# Nanobody design against a DUF5615 family PIN-like protein

The target is a DUF5615 family PIN-like protein from Halorutilus salinus, or possibly one domain of it.

Target sequence: MGFVADEHVPSAVINALRSKGYNVLHAPEVYAQGDDDPELLQNCAKDGRVLLTNDRDFVRLADEKEHSGVIIYTDQKRPPREVLRAVIRIDDAYSGNLKNRTVWLGGWV

Starting nanobody, numbered sequentially along the chain: EVQLVESGGGLVQTGDSLRLSCAASGSTSGIIMMAWFRQAPGKQRELVARVLGEGSIYYADFAKVRFTISRDTAKQTVYLQMSSLRPEDTAVYYCAVIQQTPTYWGQGTQVTVSS

Folding the sequences together gives this model.
């Protein structure tokens, strides 16, 4: 399961995922600055990657467009280990395939 | 460690084409992205195009029509074919590589497009 973390995802979360062996890209490294939220979701889908975001606006966008998965976590104070543990559980439960699914990370901690 | 060698820049006229090359050497296994960025004087560096390790390609809007990125995986080389060049394309063009962590950057190659 490959990820794109949006620009607001803390580096500690990205590093925790990478240290476990997940392929995580940070959106500012791989997409043009100034892309709006619908463009970000579309680009992640084209790259076959799950979008990791703390922005709830992606729930509505994910209902409107095909995508490779969206994981939403809104509590930025959550320890990176808890985020990692939840991601591992989500990955296992869906066998690495979140196509067209929106998952709230908080239900998996 | 990865070393990047950029080439192909220069002075051209409006409407001309150029092909930039970036050769990666050293510990090149595990490259997950190769990219071109550019920086014009007084502006922030901006993504032009990139290719992921699995082959997925992305272009910035200004590049979608006039530029083509390609990769020779045997040579670990990425190319940027630039066509219909305009004065606003004048910039230093940088190659970048991501290998999980860290990101590696080339020294840049100057492209100048005269009117």
């Amino acid at each position: 399961m490959g990820f794109v973390a949006d620009e607001h995802v803390p580096s500690a979360v990205i590093n925790a995922l990478r240290s476990k062996g997940y392929n995580v890209l940070h959106a500012p490294e791989v997409y043009a600055q100034g892309d709006d939220d619908p463009e970000l979701l579309q680009n992640c889908a084209k790259d076959g990657r799950v979008l990791l975001t703390n922005d709830r606006d992606f729930v509505r966008l994910a209902d409107e467009k095909e995508h490779s998965g969206v994981i939403i976590y809104t509590d930025q104070k959550r320890p990176p280990r808890e985020v990692l543990r939840a991601v591992i559980r989500i990955d296992d439960a869906y066998s690495g395939n979140l196509k067209n699914r929106t998952v709230w990370l908080g239900g998996w901690v | 460690e990865v070393q990047l060698v950029e080439s192909g820049g220069g002075l051209v006229q409006t409407g001309d084409s150029l092909r930039l090359s970036c050769a990666a050497s050293g510990s090149t296994s595990g490259i997950i992205m190769m990219a071109w960025f550019r920086q014009a004087p007084g502006k922030q560096r901006e993504l032009v195009a990139r290719v992921l390790g699995e082959g997925s390609i992305y272009y910035a809007d200004f590049a979608k029509v006039r530029f083509t990125i390609s990769r020779d995986t045997a040579k670990q080389t990425v190319y940027l074919q630039m066509s219909s060049l305009r004065p606003e394309d004048t910039a230093v063009y940088y190659c970048a590589v991501i290998q999980q962590t860290p990101t590696y950057w080339g020294q840049g190659t100057q492209v100048t497009v005269s009117s």

All structures and outcomes here are computed predictions, and none has been measured.

## 1. Met33Ser

The binder's Met33, in CDR1, rests against the target's Val30. Swapping it for serine is computed to be unfavorable, and the starting design is kept. The variant has no reliable predicted pose. A short, polar serine probably cannot cover the valine as methionine's long, nonpolar side chain does.

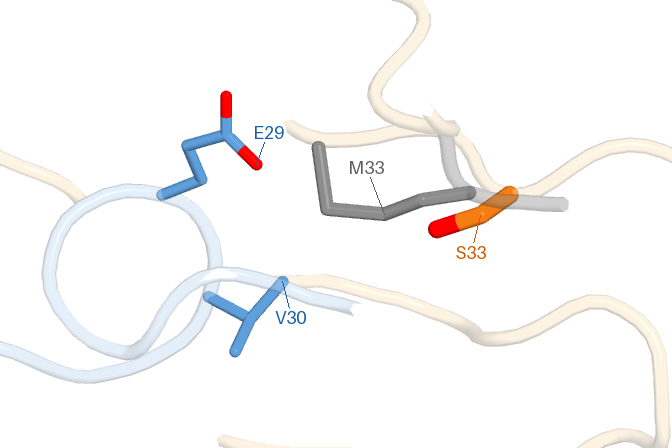
Met33Ser is overlaid on the earlier pose near target Glu29 and Val30, with the old side chain gray, the new one orange and target residues blue. The close-ups each come from a single predicted structure, whose polar contacts are dashed; the discussion ignores those that don't recur across predictions.

## 2. Ser56Ile

Ser56, in the binder's CDR2, lies against Asp47 on a target helix and hydrogen-bonds to it. With isoleucine here, predicted binding is improved, and the variant becomes the best design so far. Ile56 still touches Asp47 but cannot make the hydrogen bond. The larger nonpolar surface may be worth more than a polar contact that water could also supply.

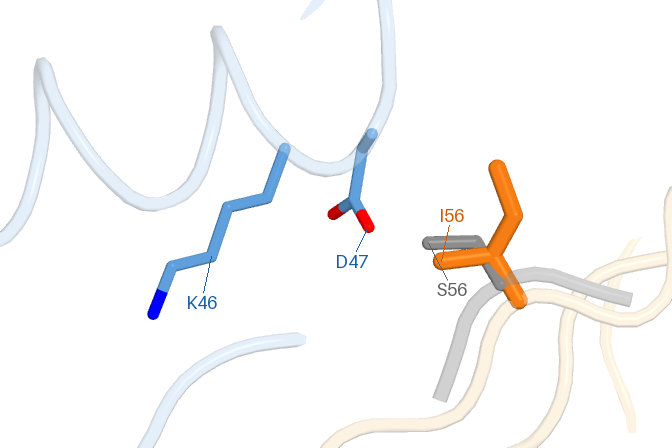
Ser56Ile is shown beside target Lys46 and Asp47.

## 3. Leu52Tyr

This step puts tyrosine in place of CDR2's Leu52, which also sits against the target's Asp47. The variant ranks far lower than the best design so far and is dropped. It cannot be placed on the target with confidence, so its contacts are unknown. One plausible reason is that a rigid aromatic ring needs more room than this site offers.

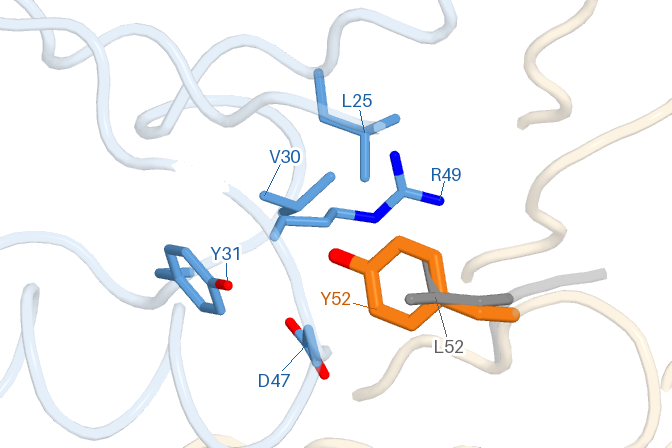
Leu52Tyr is overlaid on the earlier pose among target Leu25, Val30, Tyr31, Asp47 and Arg49.

## 4. Arg50Met

The binder's Arg50, in CDR2, forms a salt bridge with the target's Asp47 and a hydrogen bond to the backbone of its Val30. A swap to methionine is expected to hurt badly and is not kept. No dependable pose emerges. Methionine is long and flexible like arginine, but it has neither a charge nor a side-chain hydrogen-bond donor, so both links are presumably lost.

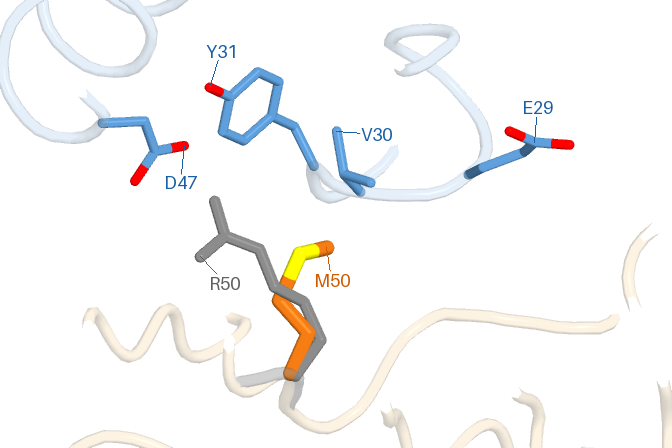
Arg50Met is overlaid on the earlier pose near target Glu29, Val30, Tyr31 and Asp47.

## 5. Arg50His

Histidine now replaces the same arginine, which ties the target's Asp47 to the Val30 backbone. Predicted binding is sharply reduced, and Arg50 stays. The way this variant docks is also uncertain. Histidine can donate a hydrogen bond, but it is shorter and mostly uncharged at neutral pH, so it is unlikely to serve both partners.

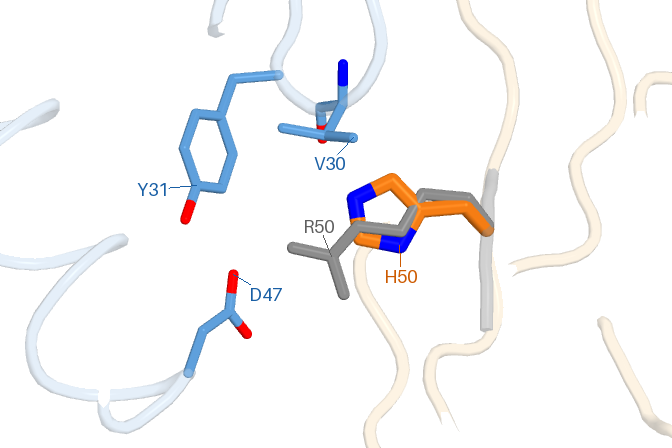
Arg50His is overlaid on the earlier pose near target Val30, Tyr31 and Asp47.

## 6. Ile32Met

In CDR1, Ile32 touches the target's Asn23 in a loop and Leu25 in a strand. Methionine at this position ranks higher and is carried forward with Ile56. Met32 keeps the Asn23 contact and reaches Arg18 on a target helix, although it no longer rests on Leu25 in this model. Its longer, unbranched side chain probably lets it lie along parts of the target that isoleucine cannot reach.

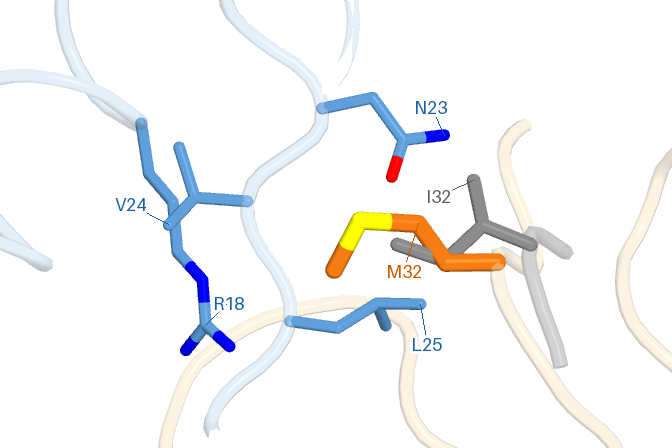
Ile32Met is shown with target Arg18, Asn23, Val24 and Leu25.

## 7. Ile56Lys

The binder's Ile56, in contact with the target's Asp47, is swapped for lysine. This is expected to hurt, so isoleucine remains. Lys56 lies against Asp47 without forming a salt bridge. Elsewhere the binder's Leu52 gains contact with target Arg49, while its Thr101 and Thr103 lose hydrogen bonds to target Asn15 and Glu29, respectively. The added charge seems to find no partner, and the target's nearby Lys46 may repel it.

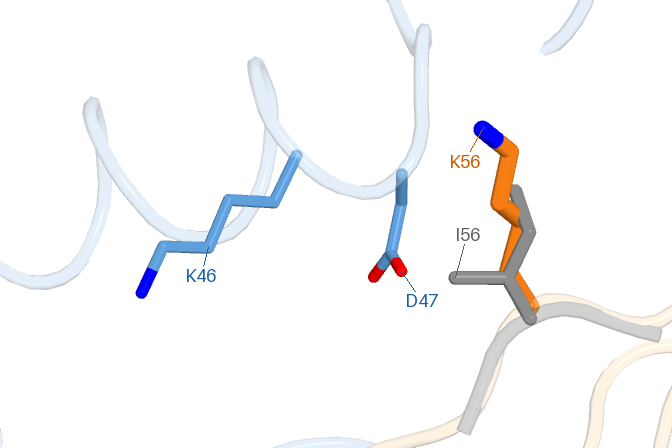
Ile56Lys is shown next to target Lys46 and Asp47.

## 8. Pro102Gly

Pro102, in the binder's CDR3, has no consistent contact with the target. Replacing it with glycine is computed to be strongly favorable, and the swap joins Met32 and Ile56 in the best design so far.

Gly102 only grazes the target's Arg18. The binder's Ile98 gains contact with target Leu25, while its Thr101 loses the hydrogen bond to target Asn15. These small shifts do not clearly explain so large a gain. Proline restricts the backbone and glycine frees it, so the loop may settle more comfortably against the target.

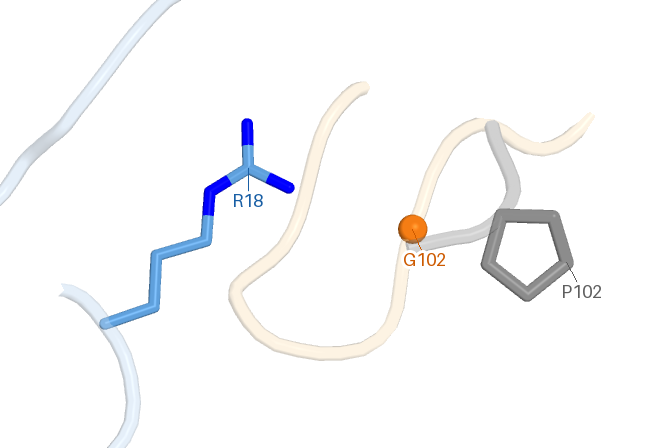
Pro102Gly is shown near target Arg18.

## 9. Arg50Gly

This swap removes the side chain of the binder's Arg50, which bonds to the target's Asp47 and Val30 backbone. The design ranks far lower, and the arginine is retained. As with methionine and histidine, the prediction settles on no trustworthy pose. Since long, ring-shaped and absent side chains all fare alike, the site probably needs arginine's combination of reach, charge and hydrogen-bond donors.

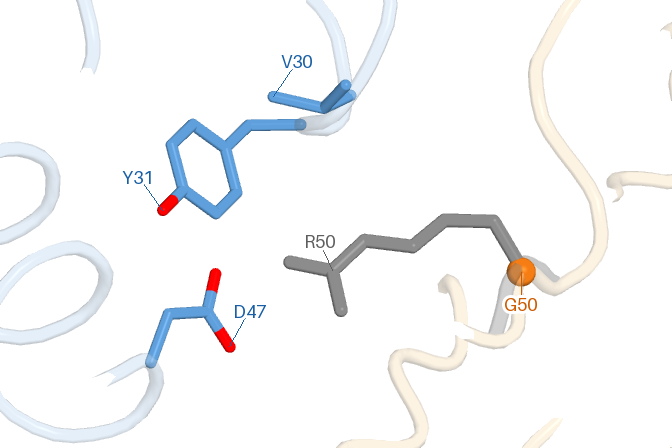
Arg50Gly is overlaid on the earlier pose beside target Val30, Tyr31 and Asp47.

## 10. Tyr58Phe

Tyr58, in CDR2, lies against Tyr31 and Ala32 in a target loop and hydrogen-bonds to the Ala32 backbone. With phenylalanine, predicted binding is reduced, and the swap is set aside. The ring still touches both target residues, but the hydrogen bond is gone. Because the two side chains differ only by a hydroxyl, that group and its bond are the likely source of tyrosine's advantage.

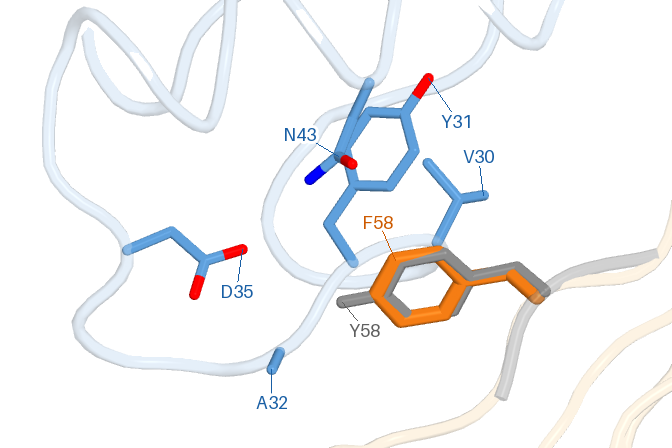
Tyr58Phe is shown with target Val30, Tyr31, Ala32, Asp35 and Asn43.

## 11. Ile98Tyr

CDR3's Ile98 touches the target's Leu25 and Glu29. Tyrosine in its place is computed to be unfavorable and is not adopted. Tyr98 keeps only the Glu29 contact. The binder's Gln100 also comes away from target Arg18, and its Thr103 loses a hydrogen bond to Glu29. The bulky ring appears to fit poorly against Leu25 and to disturb the rest of the loop.

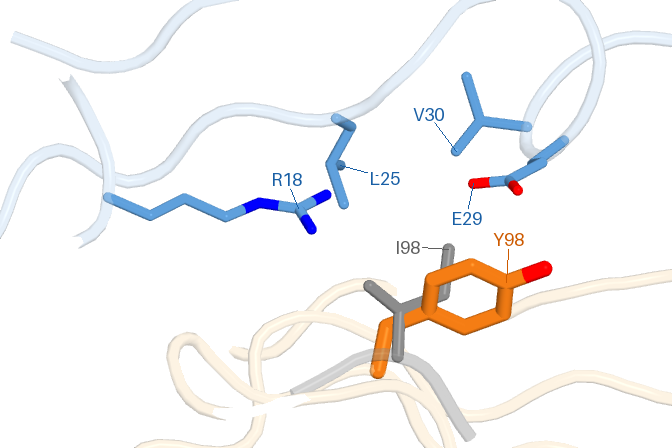
Ile98Tyr is shown among target Arg18, Leu25, Glu29 and Val30.

## 12. Tyr58Pro

Proline is tried in place of the binder's Tyr58, which contacts the target's Tyr31 and Ala32 and bonds to the latter's backbone. The swap is expected to hurt severely, and tyrosine stays. The resulting pose is too uncertain to interpret. Proline offers neither the aromatic surface nor the hydroxyl, and it may also distort the binder's backbone here.

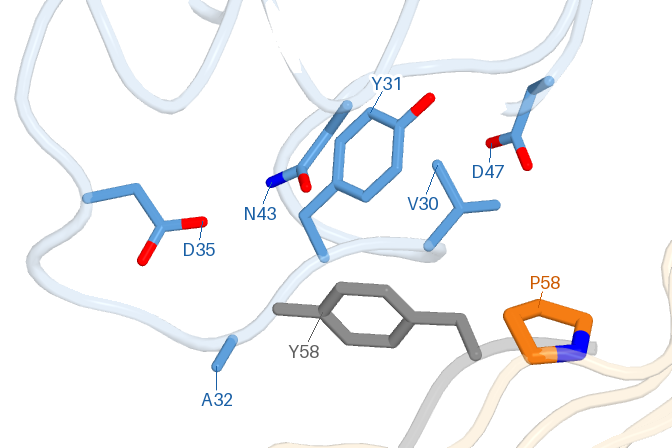
Tyr58Pro is overlaid on the earlier pose near target Val30, Tyr31, Ala32, Asp35, Asn43 and Asp47.

## 13. Met32Ile

In the best design so far, the binder's Met32 touches target Arg18, Asn23 and Leu25. This step returns it to isoleucine, now with Gly102 present. The variant ranks much lower, so methionine is kept. Ile32 holds on to Asn23 and Leu25 but misses Arg18, and the binder's Gln100 loses its Arg18 contact too. Together with step 6, this suggests that reaching Arg18 is what makes methionine valuable.

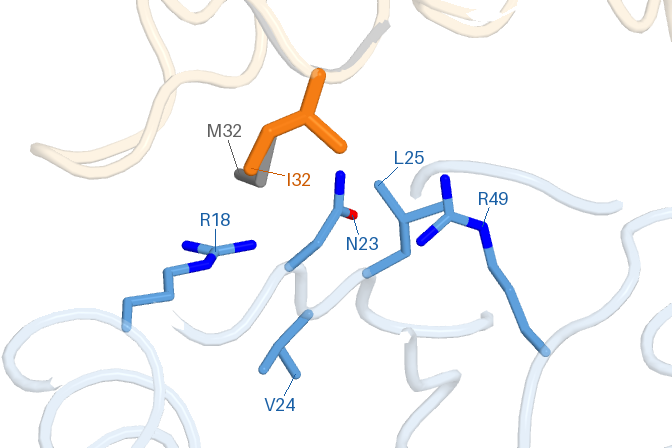
Met32Ile is shown with target Arg18, Asn23, Val24, Leu25 and Arg49.

## 14. Tyr58Asp

Here aspartate replaces the binder's Tyr58, the ring that rests on target Tyr31 and Ala32. Predicted binding is greatly reduced, and the swap is discarded. The variant finds no convincing placement on the target. Aspartate is probably too short to reproduce either the ring contacts or the bond to the Ala32 backbone, and its negative charge may sit badly near the target's Asp35.

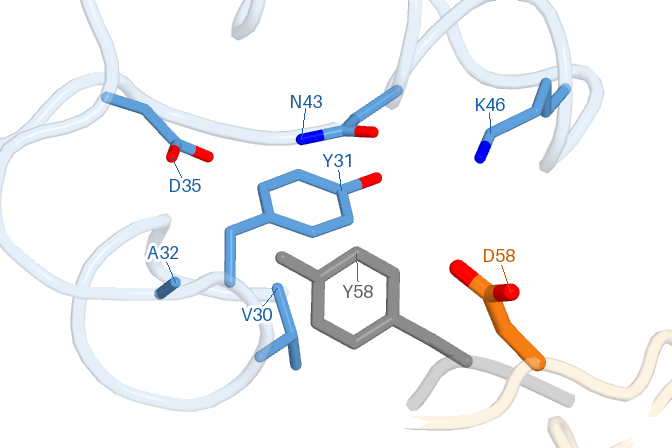
Tyr58Asp is overlaid on the earlier pose near target Val30, Tyr31, Ala32, Asp35, Asn43 and Lys46.

## 15. Ile98Val

The binder's Ile98, against target Leu25 and Glu29, is shortened by one carbon to valine. Predicted binding is essentially unchanged, and the best design so far keeps isoleucine. Val98 touches Leu25 but no longer Glu29. Tyrosine kept the opposite contact and ranked lower, so a compact nonpolar fit against Leu25 looks like the more important job of this position.

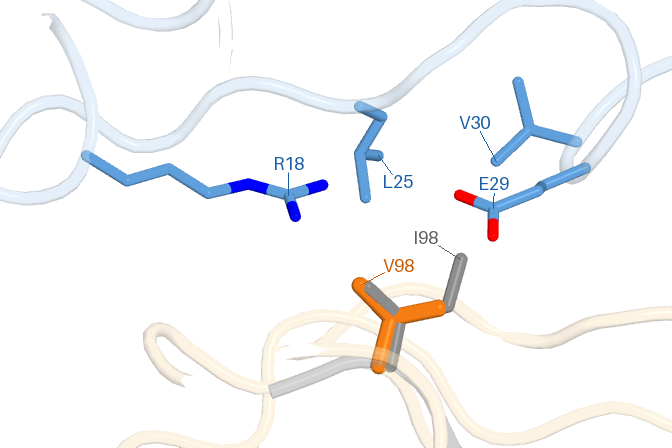
Ile98Val is shown among target Arg18, Leu25, Glu29 and Val30.

## 16. Met33Tyr

Met33, the CDR1 residue covering the target's Val30, is swapped for tyrosine. The change is computed to be highly unfavorable and is not carried forward. No well-defined pose is predicted. Serine also ranked lower here, so the site seems to need a nonpolar side chain of intermediate bulk, with serine too small and tyrosine too wide and stiff.

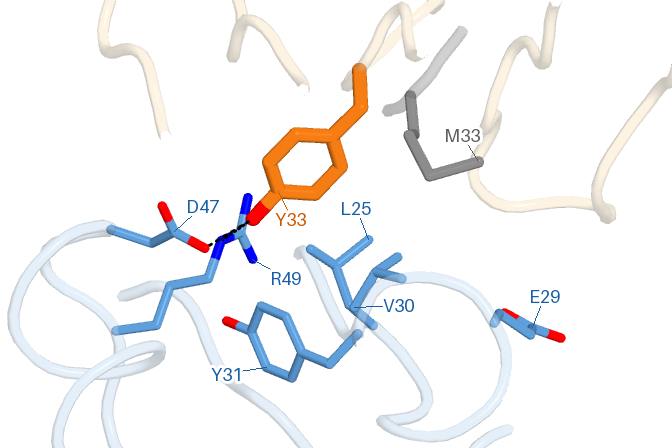
Met33Tyr is overlaid on the earlier pose among target Leu25, Glu29, Val30, Tyr31, Asp47 and Arg49.

## 17. Tyr58Arg

Arginine takes the place of the binder's Tyr58, which lies on target Tyr31 and hydrogen-bonds to the backbone of target Ala32. This variant ranks far below the best design so far, leaving tyrosine in place. Its binding position is unresolved. Arginine has length and hydrogen-bond donors, but these apparently cannot replace an aromatic ring. Of the replacements tried here, only phenylalanine preserves a reliable pose.

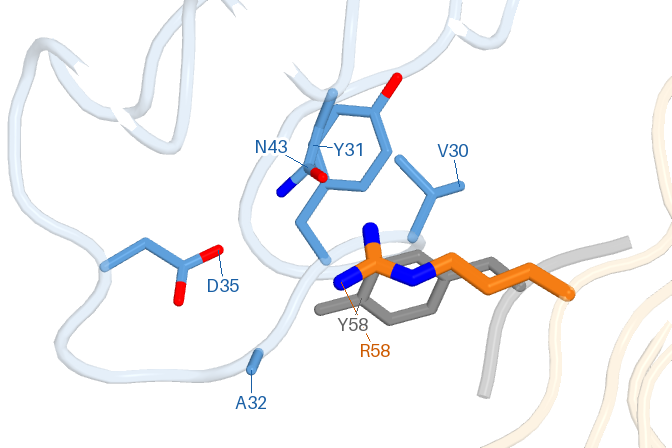
Tyr58Arg is overlaid on the earlier pose near target Val30, Tyr31, Ala32, Asp35 and Asn43.

## 18. Leu52Met

Leu52, the CDR2 residue against the target's Asp47, becomes methionine. The swap is expected to hurt, and leucine is retained. Met52 touches target Leu25 and Arg49 as well as Asp47, so the contacts alone do not explain the drop. Given the tyrosine result, compact leucine may simply fit this space better than a longer or bulkier side chain.

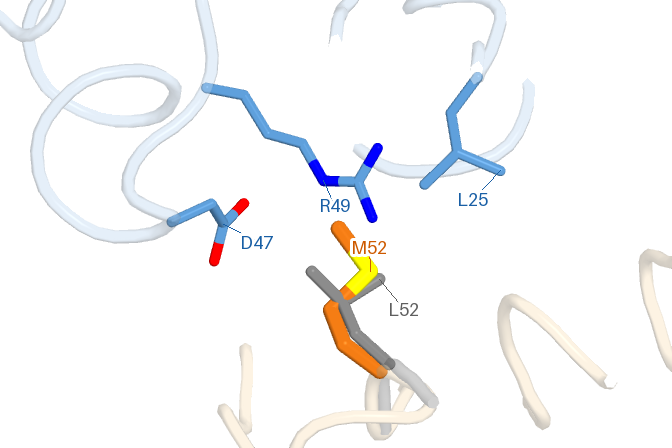
Leu52Met is shown with target Leu25, Asp47 and Arg49.

## 19. Ile56Leu

The binder's Ile56, resting on the target's Asp47, is exchanged for its isomer leucine. The two designs rank about level, and isoleucine stays. Leu56 makes the same contact with Asp47. With serine and lysine both ranking below isoleucine, the position appears to favor a medium-sized nonpolar side chain, wherever it branches.

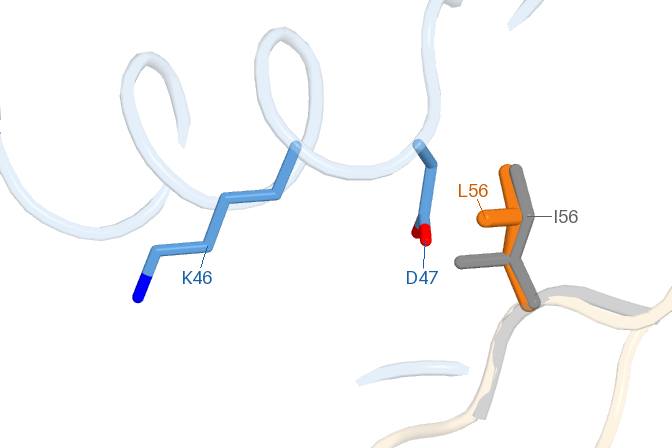
Ile56Leu is shown beside target Lys46 and Asp47.

## The final design

The best design overall comes from step 8 and carries Ile32Met, Ser56Ile and Pro102Gly. It ranks far higher than the starting nanobody, and its interface is predicted with confidence.

Final sequence: EVQLVESGGGLVQTGDSLRLSCAASGSTSGIMMMAWFRQAPGKQRELVARVLGEGIIYYADFAKVRFTISRDTAKQTVYLQMSSLRPEDTAVYYCAVIQQTGTYWGQGTQVTVSS

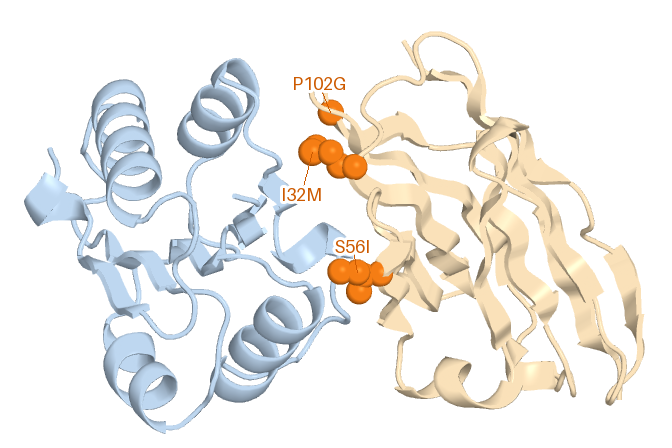
The whole final complex is shown with the target pale blue, the binder pale orange and the side chains that differ from the start as orange spheres.

## What this target wants from a binder

The predictions favor keeping two CDR2 anchors. Arg50 links the target's Asp47 to its Val30 backbone, and Tyr58 sets an aromatic ring against target Tyr31 and Ala32 while hydrogen-bonding to the Ala32 backbone. Every replacement tried at either position reduces predicted binding.

Around these anchors, the predictions favor nonpolar side chains of matched size. The binder does best with Met33 on target Val30, Leu52 and either isoleucine or leucine at 56 against target Asp47, and isoleucine or valine at 98 against target Leu25. Methionine at 32 has the length to reach target Arg18, and glycine at 102 is much preferred to proline, probably for the freedom it gives CDR3.

The modelled interface also includes the binder's Glu54 paired with target Arg49, Gln100 against Arg18, Thr103 bonded to Glu29, and framework residues Phe37 on Glu29 and Leu47 on Val30 and Tyr31. These binder positions are not varied, so their importance is untested.

The predictions argue against tyrosine at binder positions 33, 52 and 98, serine at 33 or 56, methionine at 52, and lysine at 56 despite the aspartate beside it. A side chain that fits its site tends to rank higher than one that merely adds bulk or charge.